Side-chain preferences of a nanobody designed against a short-chain dehydrogenase

The target was a short-chain dehydrogenase from Oppiella nova: MYSMSKTALDMFTKCVALELGPKGIRANVVNPGPVKTEFIEIYRNVTKAKSDELYEEGAKRCPIGRVGEPLDVSKAVLYLTSDDASFVTGSNFVVDGGAQYV

The starting binder was a nanobody, numbered sequentially along its chain: QVQLVESGGGLVQAGGTLKLSCAASGSDDLPVEMAWYRQAPGKQRELVASIVFDILLLYADSVKGRFTISKDNAENTLYLRMNSLKPEDTAVYYCKAVYLEDDEFVNYWGQGTQVTVSS

All structures and effects on binding described here were computed, and only experiments could confirm them.

The first round tested F53Y in CDR2 of the binder, where the phenylalanine rested against target F39. The variant ranked worse, so the starting design remained the parent, the best design on which further swaps were made. No reliable binding mode emerged, which left the cost of the added hydroxyl unexplained.

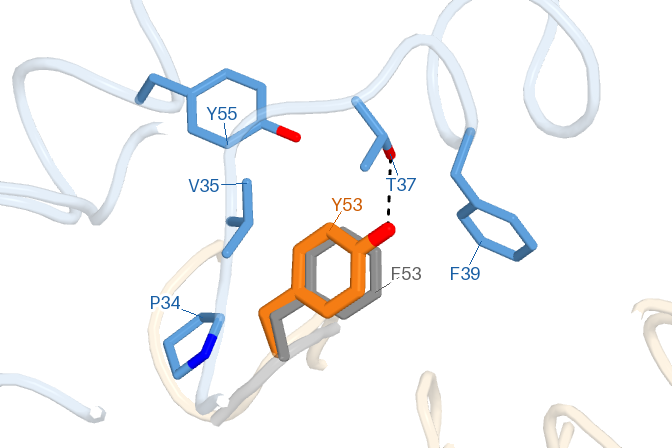
F53Y near target P34, F39 and Y55, with the old side chain in gray, the new one in orange and target residues in blue. The close-ups each come from a single predicted structure, whose polar contacts are dashed; the discussion ignores those that don't recur across predictions.

The second round combined D29L+I55V+N107D. Binder D29 lay against target K6, while I55 touched target P34, G58 and C62 and formed a backbone hydrogen bond with R61. Binder N107 had no steady partner. The combination was predicted to be deleterious and was dropped. The complex could not be modelled with confidence; a shorter side chain at position 55 may have filled its site less well, but no single swap could be blamed.

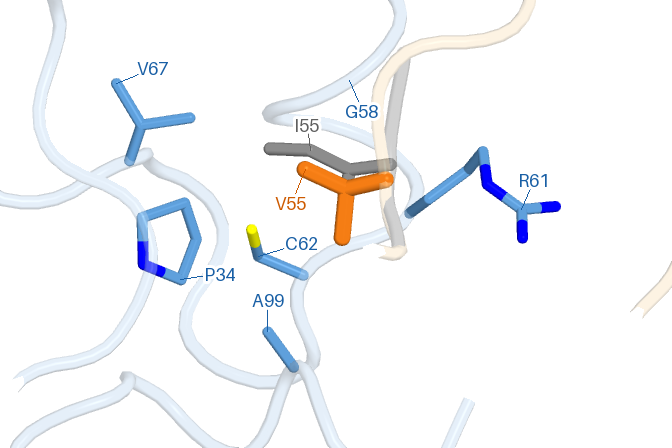
I55V among target P34, G58, R61 and C62.

Next came D102I in CDR3, at an aspartate that only grazed target M4 and S5. The swap was predicted to be neutral, and the parent stood. The isoleucine settled against target M4, and their backbones formed a hydrogen bond. A nonpolar side chain is a natural neighbor for methionine, yet these contacts brought no evident advantage by themselves.

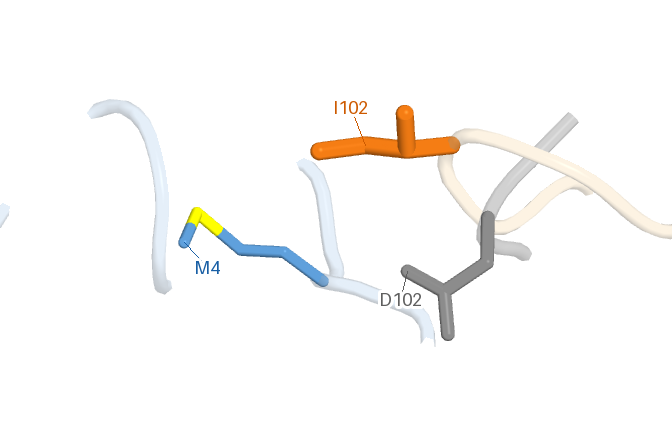
D102I beside target M4.

Round four altered CDR1 with D28T+D29W+E33Y. Binder D28 had brushed target T7, D29 had leaned on target K6, and E33 had formed a salt bridge with target R44. This variant came out far behind in the prediction and was discarded. It had no dependable placement on the target. Loss of the salt bridge and the bulk of the new rings were both plausible causes, which this round could not separate.

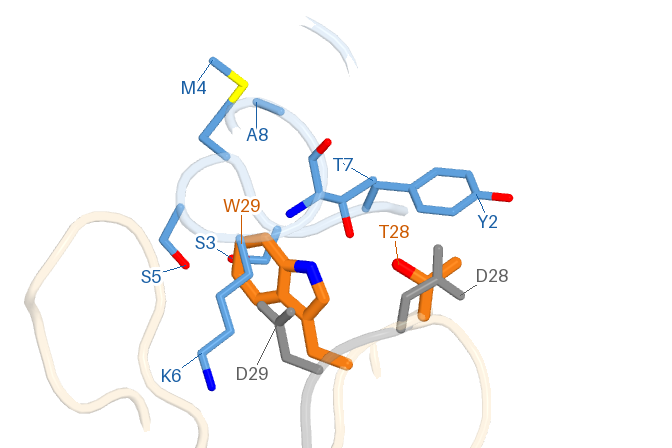
D28T+D29W near target S5, K6 and T7.

In round five, F53Y+E101N+D102I joined two earlier swaps to a new one. Binder F53 had touched target F39, E101 had lacked a stable contact, and D102 had scarcely reached target M4 and S5. The variant ranked better and became the parent. Its Y53 lay against target P34 and F39, N101 hydrogen-bonded to target S3 and touched M4, and I102 met target M4 and L9, again with a backbone bond to M4. Elsewhere, binder D29 gained a hydrogen bond to the backbone of target K6, E33 gained one to target Y43, and V52 lost touch with target F39. A closer fit of CDR3 to the target's N-terminal segment probably helped, although the gain belonged to the swaps as a set.

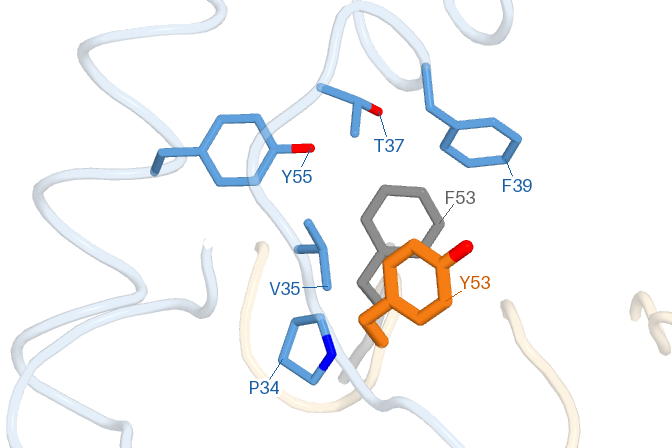
F53Y with target P34, F39 and Y55.

Round six applied Y53F, removing the hydroxyl from the ring that sat on target P34 and F39. The ranking hardly moved, and the parent kept its tyrosine. Phenylalanine made the same contacts, while binder V52 regained target F39 and binder E33 and Y37 lost their hydrogen bonds to target Y43 and R44, respectively. The hydroxyl thus seemed dispensable here, pointing to the CDR3 swaps as the source of the preceding gain.

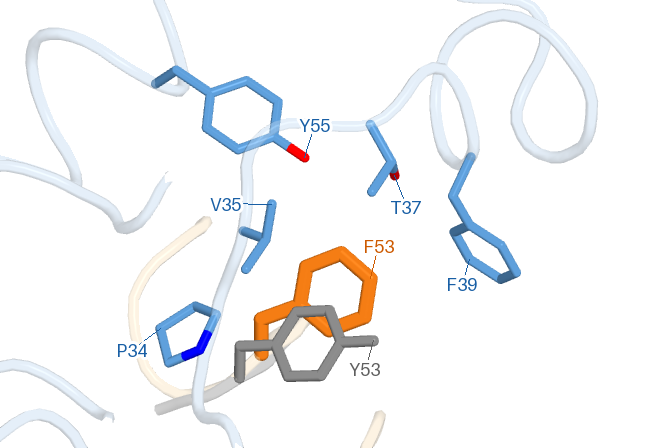
Y53F with target P34, F39 and Y55.

The seventh round introduced E104H at a CDR3 glutamate that touched target S3 and hydrogen-bonded to it. The variant was predicted to bind far more weakly and was set aside. No trustworthy complex was obtained, but histidine may have been unable to reproduce the reach and charge of the carboxylate at this serine.

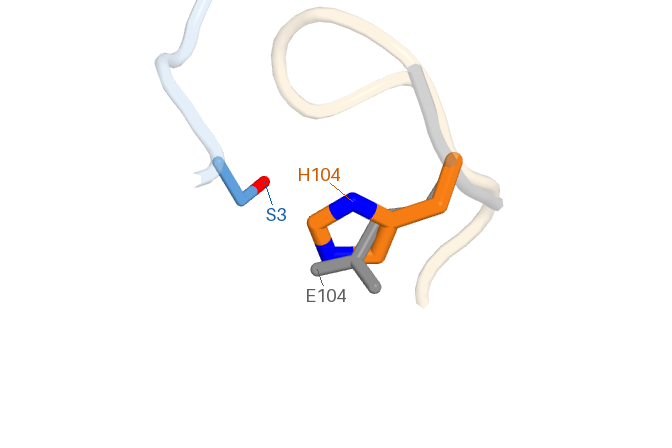
E104H beside target S3.

Round eight made the swap S50N in CDR2, where the serine was only in glancing contact with target R44. It ranked far worse, leaving the parent in place. The variant's binding mode was uncertain, and so faint a contact did not explain the loss. Possibly the larger amide lacked room beside the arginine.

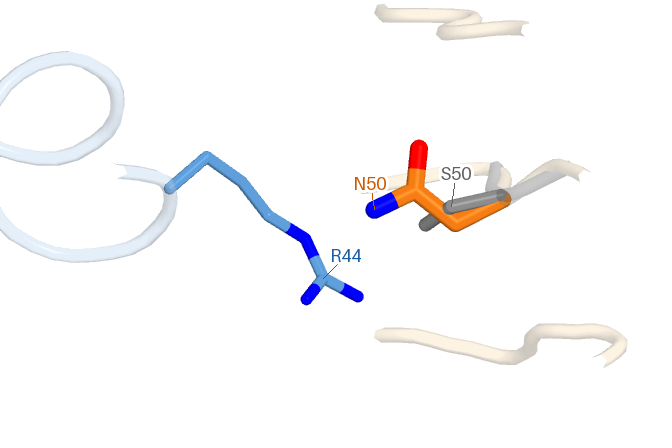
S50N beside target R44.

Round nine enlarged CDR2 side chains through V52I+Y53W+I55H. Binder V52 had touched target I40, Y53 had covered target P34 and F39, and I55 had nestled among target P34, G58, R61, C62 and A99. Together the swaps were predicted to be very harmful and were not kept. The binder could no longer be placed reliably. Histidine may have suited the largely nonpolar site poorly, or tryptophan may have been too large, but neither was tested alone.

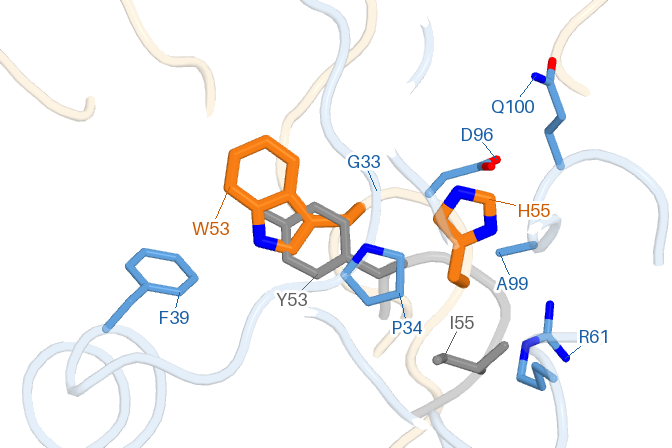
Y53W+I55H near target P34, F39, R61 and A99.

In round ten, N101E restored the original glutamate in place of the binder asparagine that hydrogen-bonded to target S3 and touched M4. The variant came out behind in the prediction, so the asparagine stayed. Glutamate lay along target S3, M4 and S5 without that hydrogen bond, and binder E33 lost its hold on target Y43. A negative charge may have been unwelcome at this position, close to the binder's own acidic D103 and E104.

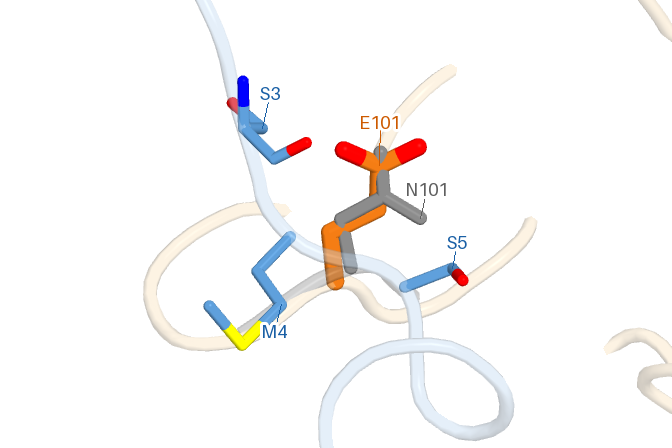
N101E along target S3, M4 and S5.

The eleventh round tested D54Y, at a CDR2 aspartate that barely reached target A99, Q100 and V102. The swap was predicted to be beneficial and passed into the parent. The tyrosine rested on target A99 and Q100, while binder Y53 gained contact with target G33 and framework N73 formed a hydrogen bond to the backbone of target V102. The ring probably covered surface that the short, charged aspartate had left open.

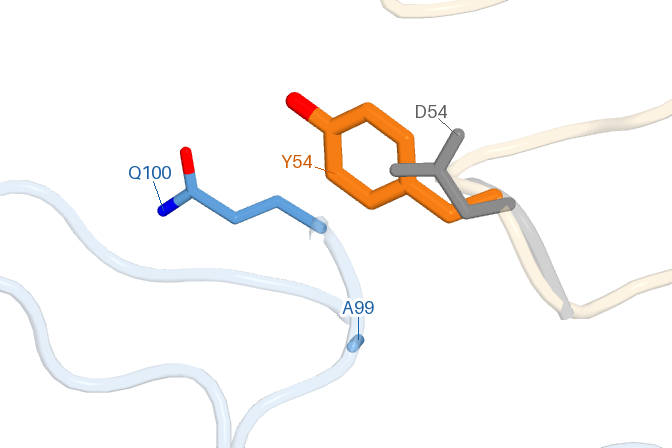
D54Y next to target A99 and Q100.

Round twelve tried V52I alone, adding one carbon to the binder valine that touched target I40. This variant was predicted to bind more tightly and became the parent. Isoleucine had the same partner and gained no other, so a snugger hydrophobic fit was the likely reason. The result also suggested that the loss in round nine had involved the accompanying swaps.

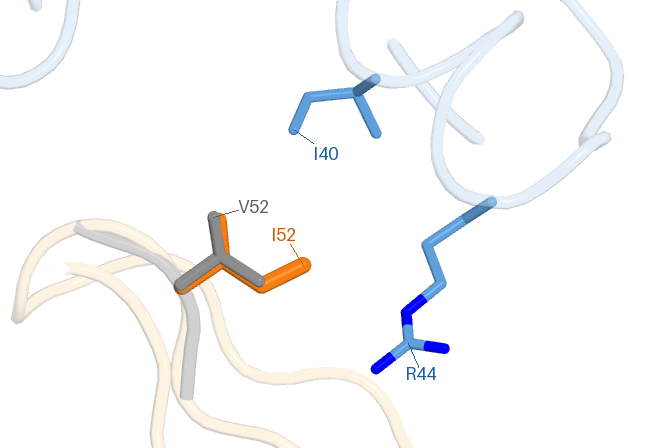
V52I near target I40 and R44.

Round thirteen returned to CDR3 with N101Y, where the asparagine hydrogen-bonded to target S3 and now also lay against both M4 and S5. The swap was predicted to be harmless but no improvement, and it was not adopted. Tyrosine covered the same residues without the hydrogen bond, and binder D29 gained one to target S5. Since this uncharged replacement was tolerated and glutamate was not, avoiding negative charge appeared to matter more than the bond itself.

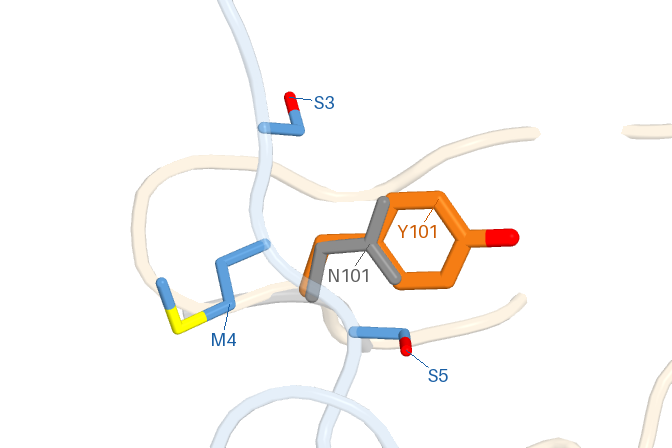
N101Y along target S3, M4 and S5.

In round fourteen, Y54D+N101E+I102D reinstated acidic residues of the starting design. Binder Y54 had rested on target A99 and Q100, N101 on target S3 to S5, and I102 on target M4 and L9. The variant ranked far worse and was rejected. Its D54 retained only target Q100, E101 had no steady partner, and D102 merely brushed target S3. Binder L100 and E104 also lost their packing against target K6 and S3, respectively. These surfaces seemed to favor uncharged side chains, perhaps because carboxylates are costly to strip of water.

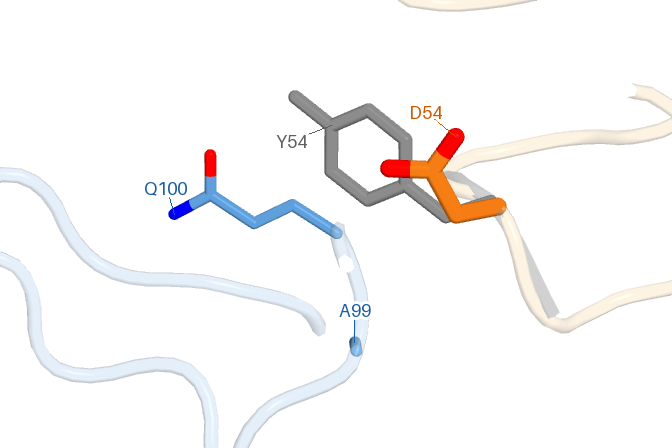
Y54D next to target A99 and Q100.

Round fifteen isolated D29L in CDR1. By then the aspartate lay against target K6 and T7, hydrogen-bonding to the backbone of both and to the T7 side chain. The prediction put the variant behind the parent, which kept D29. Leucine preserved the packing but none of the hydrogen bonds, suggesting that this helical site called for a polar acceptor.

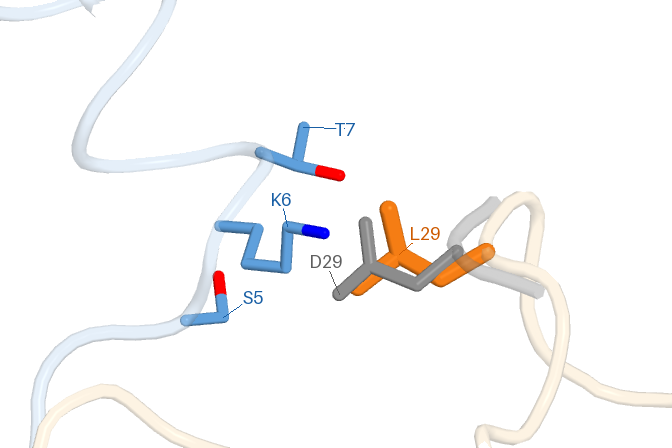
D29L near target S5, K6 and T7.

The sixteenth round examined E33Y alone. The binder glutamate had formed a salt bridge with target R44 while touching and hydrogen-bonding to Y43. The swap was predicted to be strongly deleterious and was dropped. No convincing bound arrangement remained, probably because a bulky neutral ring could not replace the charge pairing. This swap might by itself have accounted for the loss in round four.

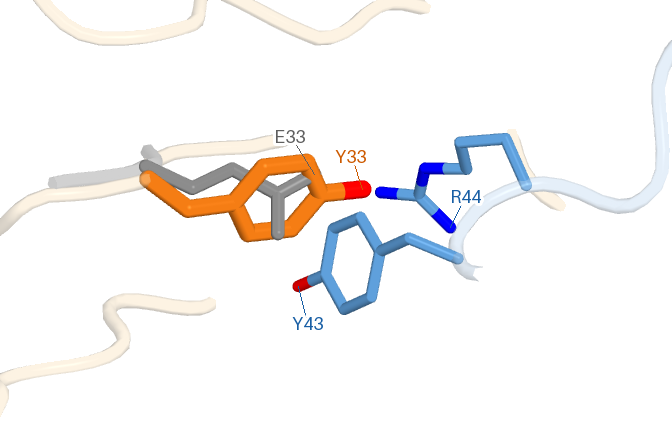
E33Y beside target Y43 and R44.

Round seventeen shortened a CDR3 side chain with V98A, at a valine that only skimmed target Y43. The variant came out ahead in the prediction and was taken as the parent. Alanine was just as marginal a contact, but binder Y53 regained target F39, and binder K96 came close to the like-charged target R44. These mixed changes did not clearly explain the gain, although the smaller residue may have let its neighbors settle.

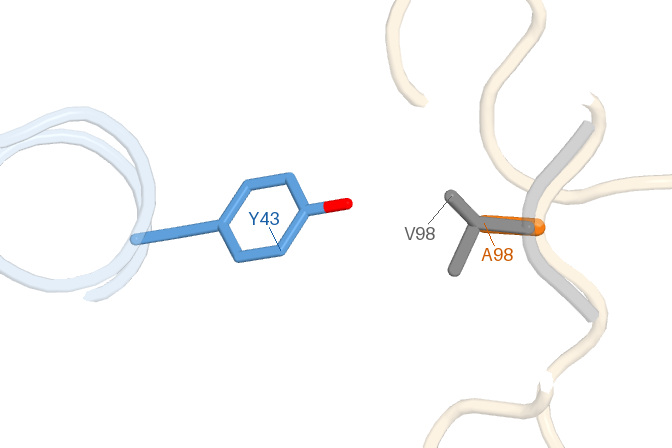
V98A beside target Y43.

Round eighteen combined A35K+L58I+L100R. Binder A35 had lightly touched target R44, L58 had lain against target R44 and L54, and L100 had rested on target K6. The variant was predicted to bind much more weakly, and the parent was retained. Its position on the target was unresolved. New positive charges beside target R44 and K6 could have been repelled, though the altered branching at binder position 58 might also have contributed.

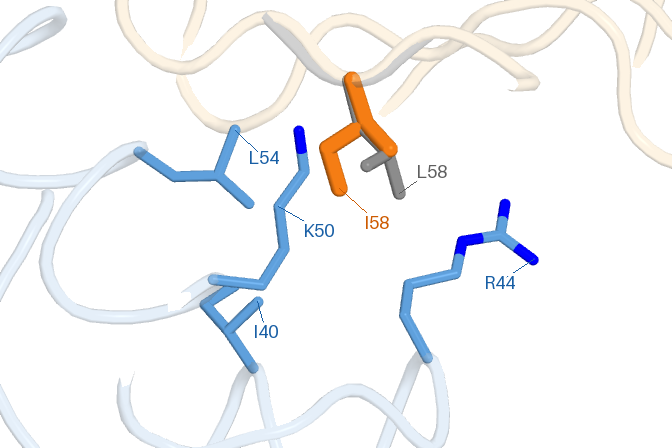
L58I among target I40, R44, K50 and L54.

The best design overall was that of round seventeen, carrying V52I+F53Y+D54Y+V98A+E101N+D102I. It ranked far better than the starting design, its interface was modelled with confidence, and its sequence was: QVQLVESGGGLVQAGGTLKLSCAASGSDDLPVEMAWYRQAPGKQRELVASIIYYILLLYADSVKGRFTISKDNAENTLYLRMNSLKPEDTAVYYCKAAYLNIDEFVNYWGQGTQVTVSS

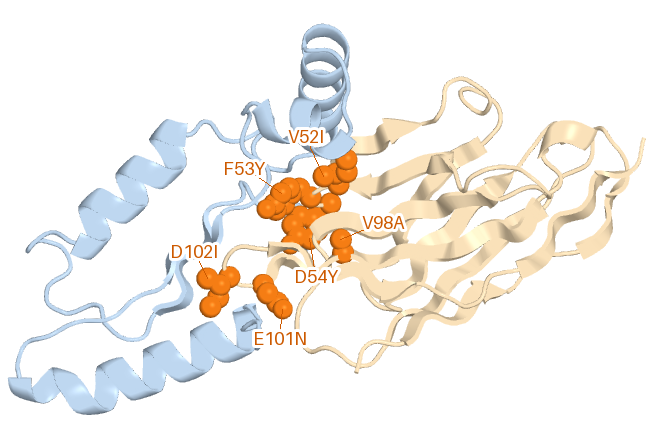
The final complex, with the target in pale blue, the binder in pale orange and the side chains that differ from the start as orange spheres.

Taken together, the predictions favored a hydrophobic CDR2 flanked by specific polar contacts. They preferred isoleucine at binder position 52 against target I40, and tyrosine at 54 over target A99 and Q100. Position 53 accepted phenylalanine or tyrosine against target P34 and F39 once CDR3 had changed. Binder I55, L56, L57, L58 and F105 supplied further nonpolar contact, although none was varied alone. In CDR3, the predictions favored a small residue at 98 and an uncharged one at 101, along target S3 to S5; binder I102 paired with target M4 but showed no benefit alone.

Acidic binder residues were favored where they had defined partners: D29 with target K6 and T7, E33 with target Y43 and R44, and E104 with target S3. The predictions argued against replacing these, against acids at binder positions 54 and 101, and against enlarging binder S50 to asparagine. Less certainly, since the swaps came in groups, they disfavored tryptophan at 53, replacement of I55, and new positive charges facing target K6 and R44.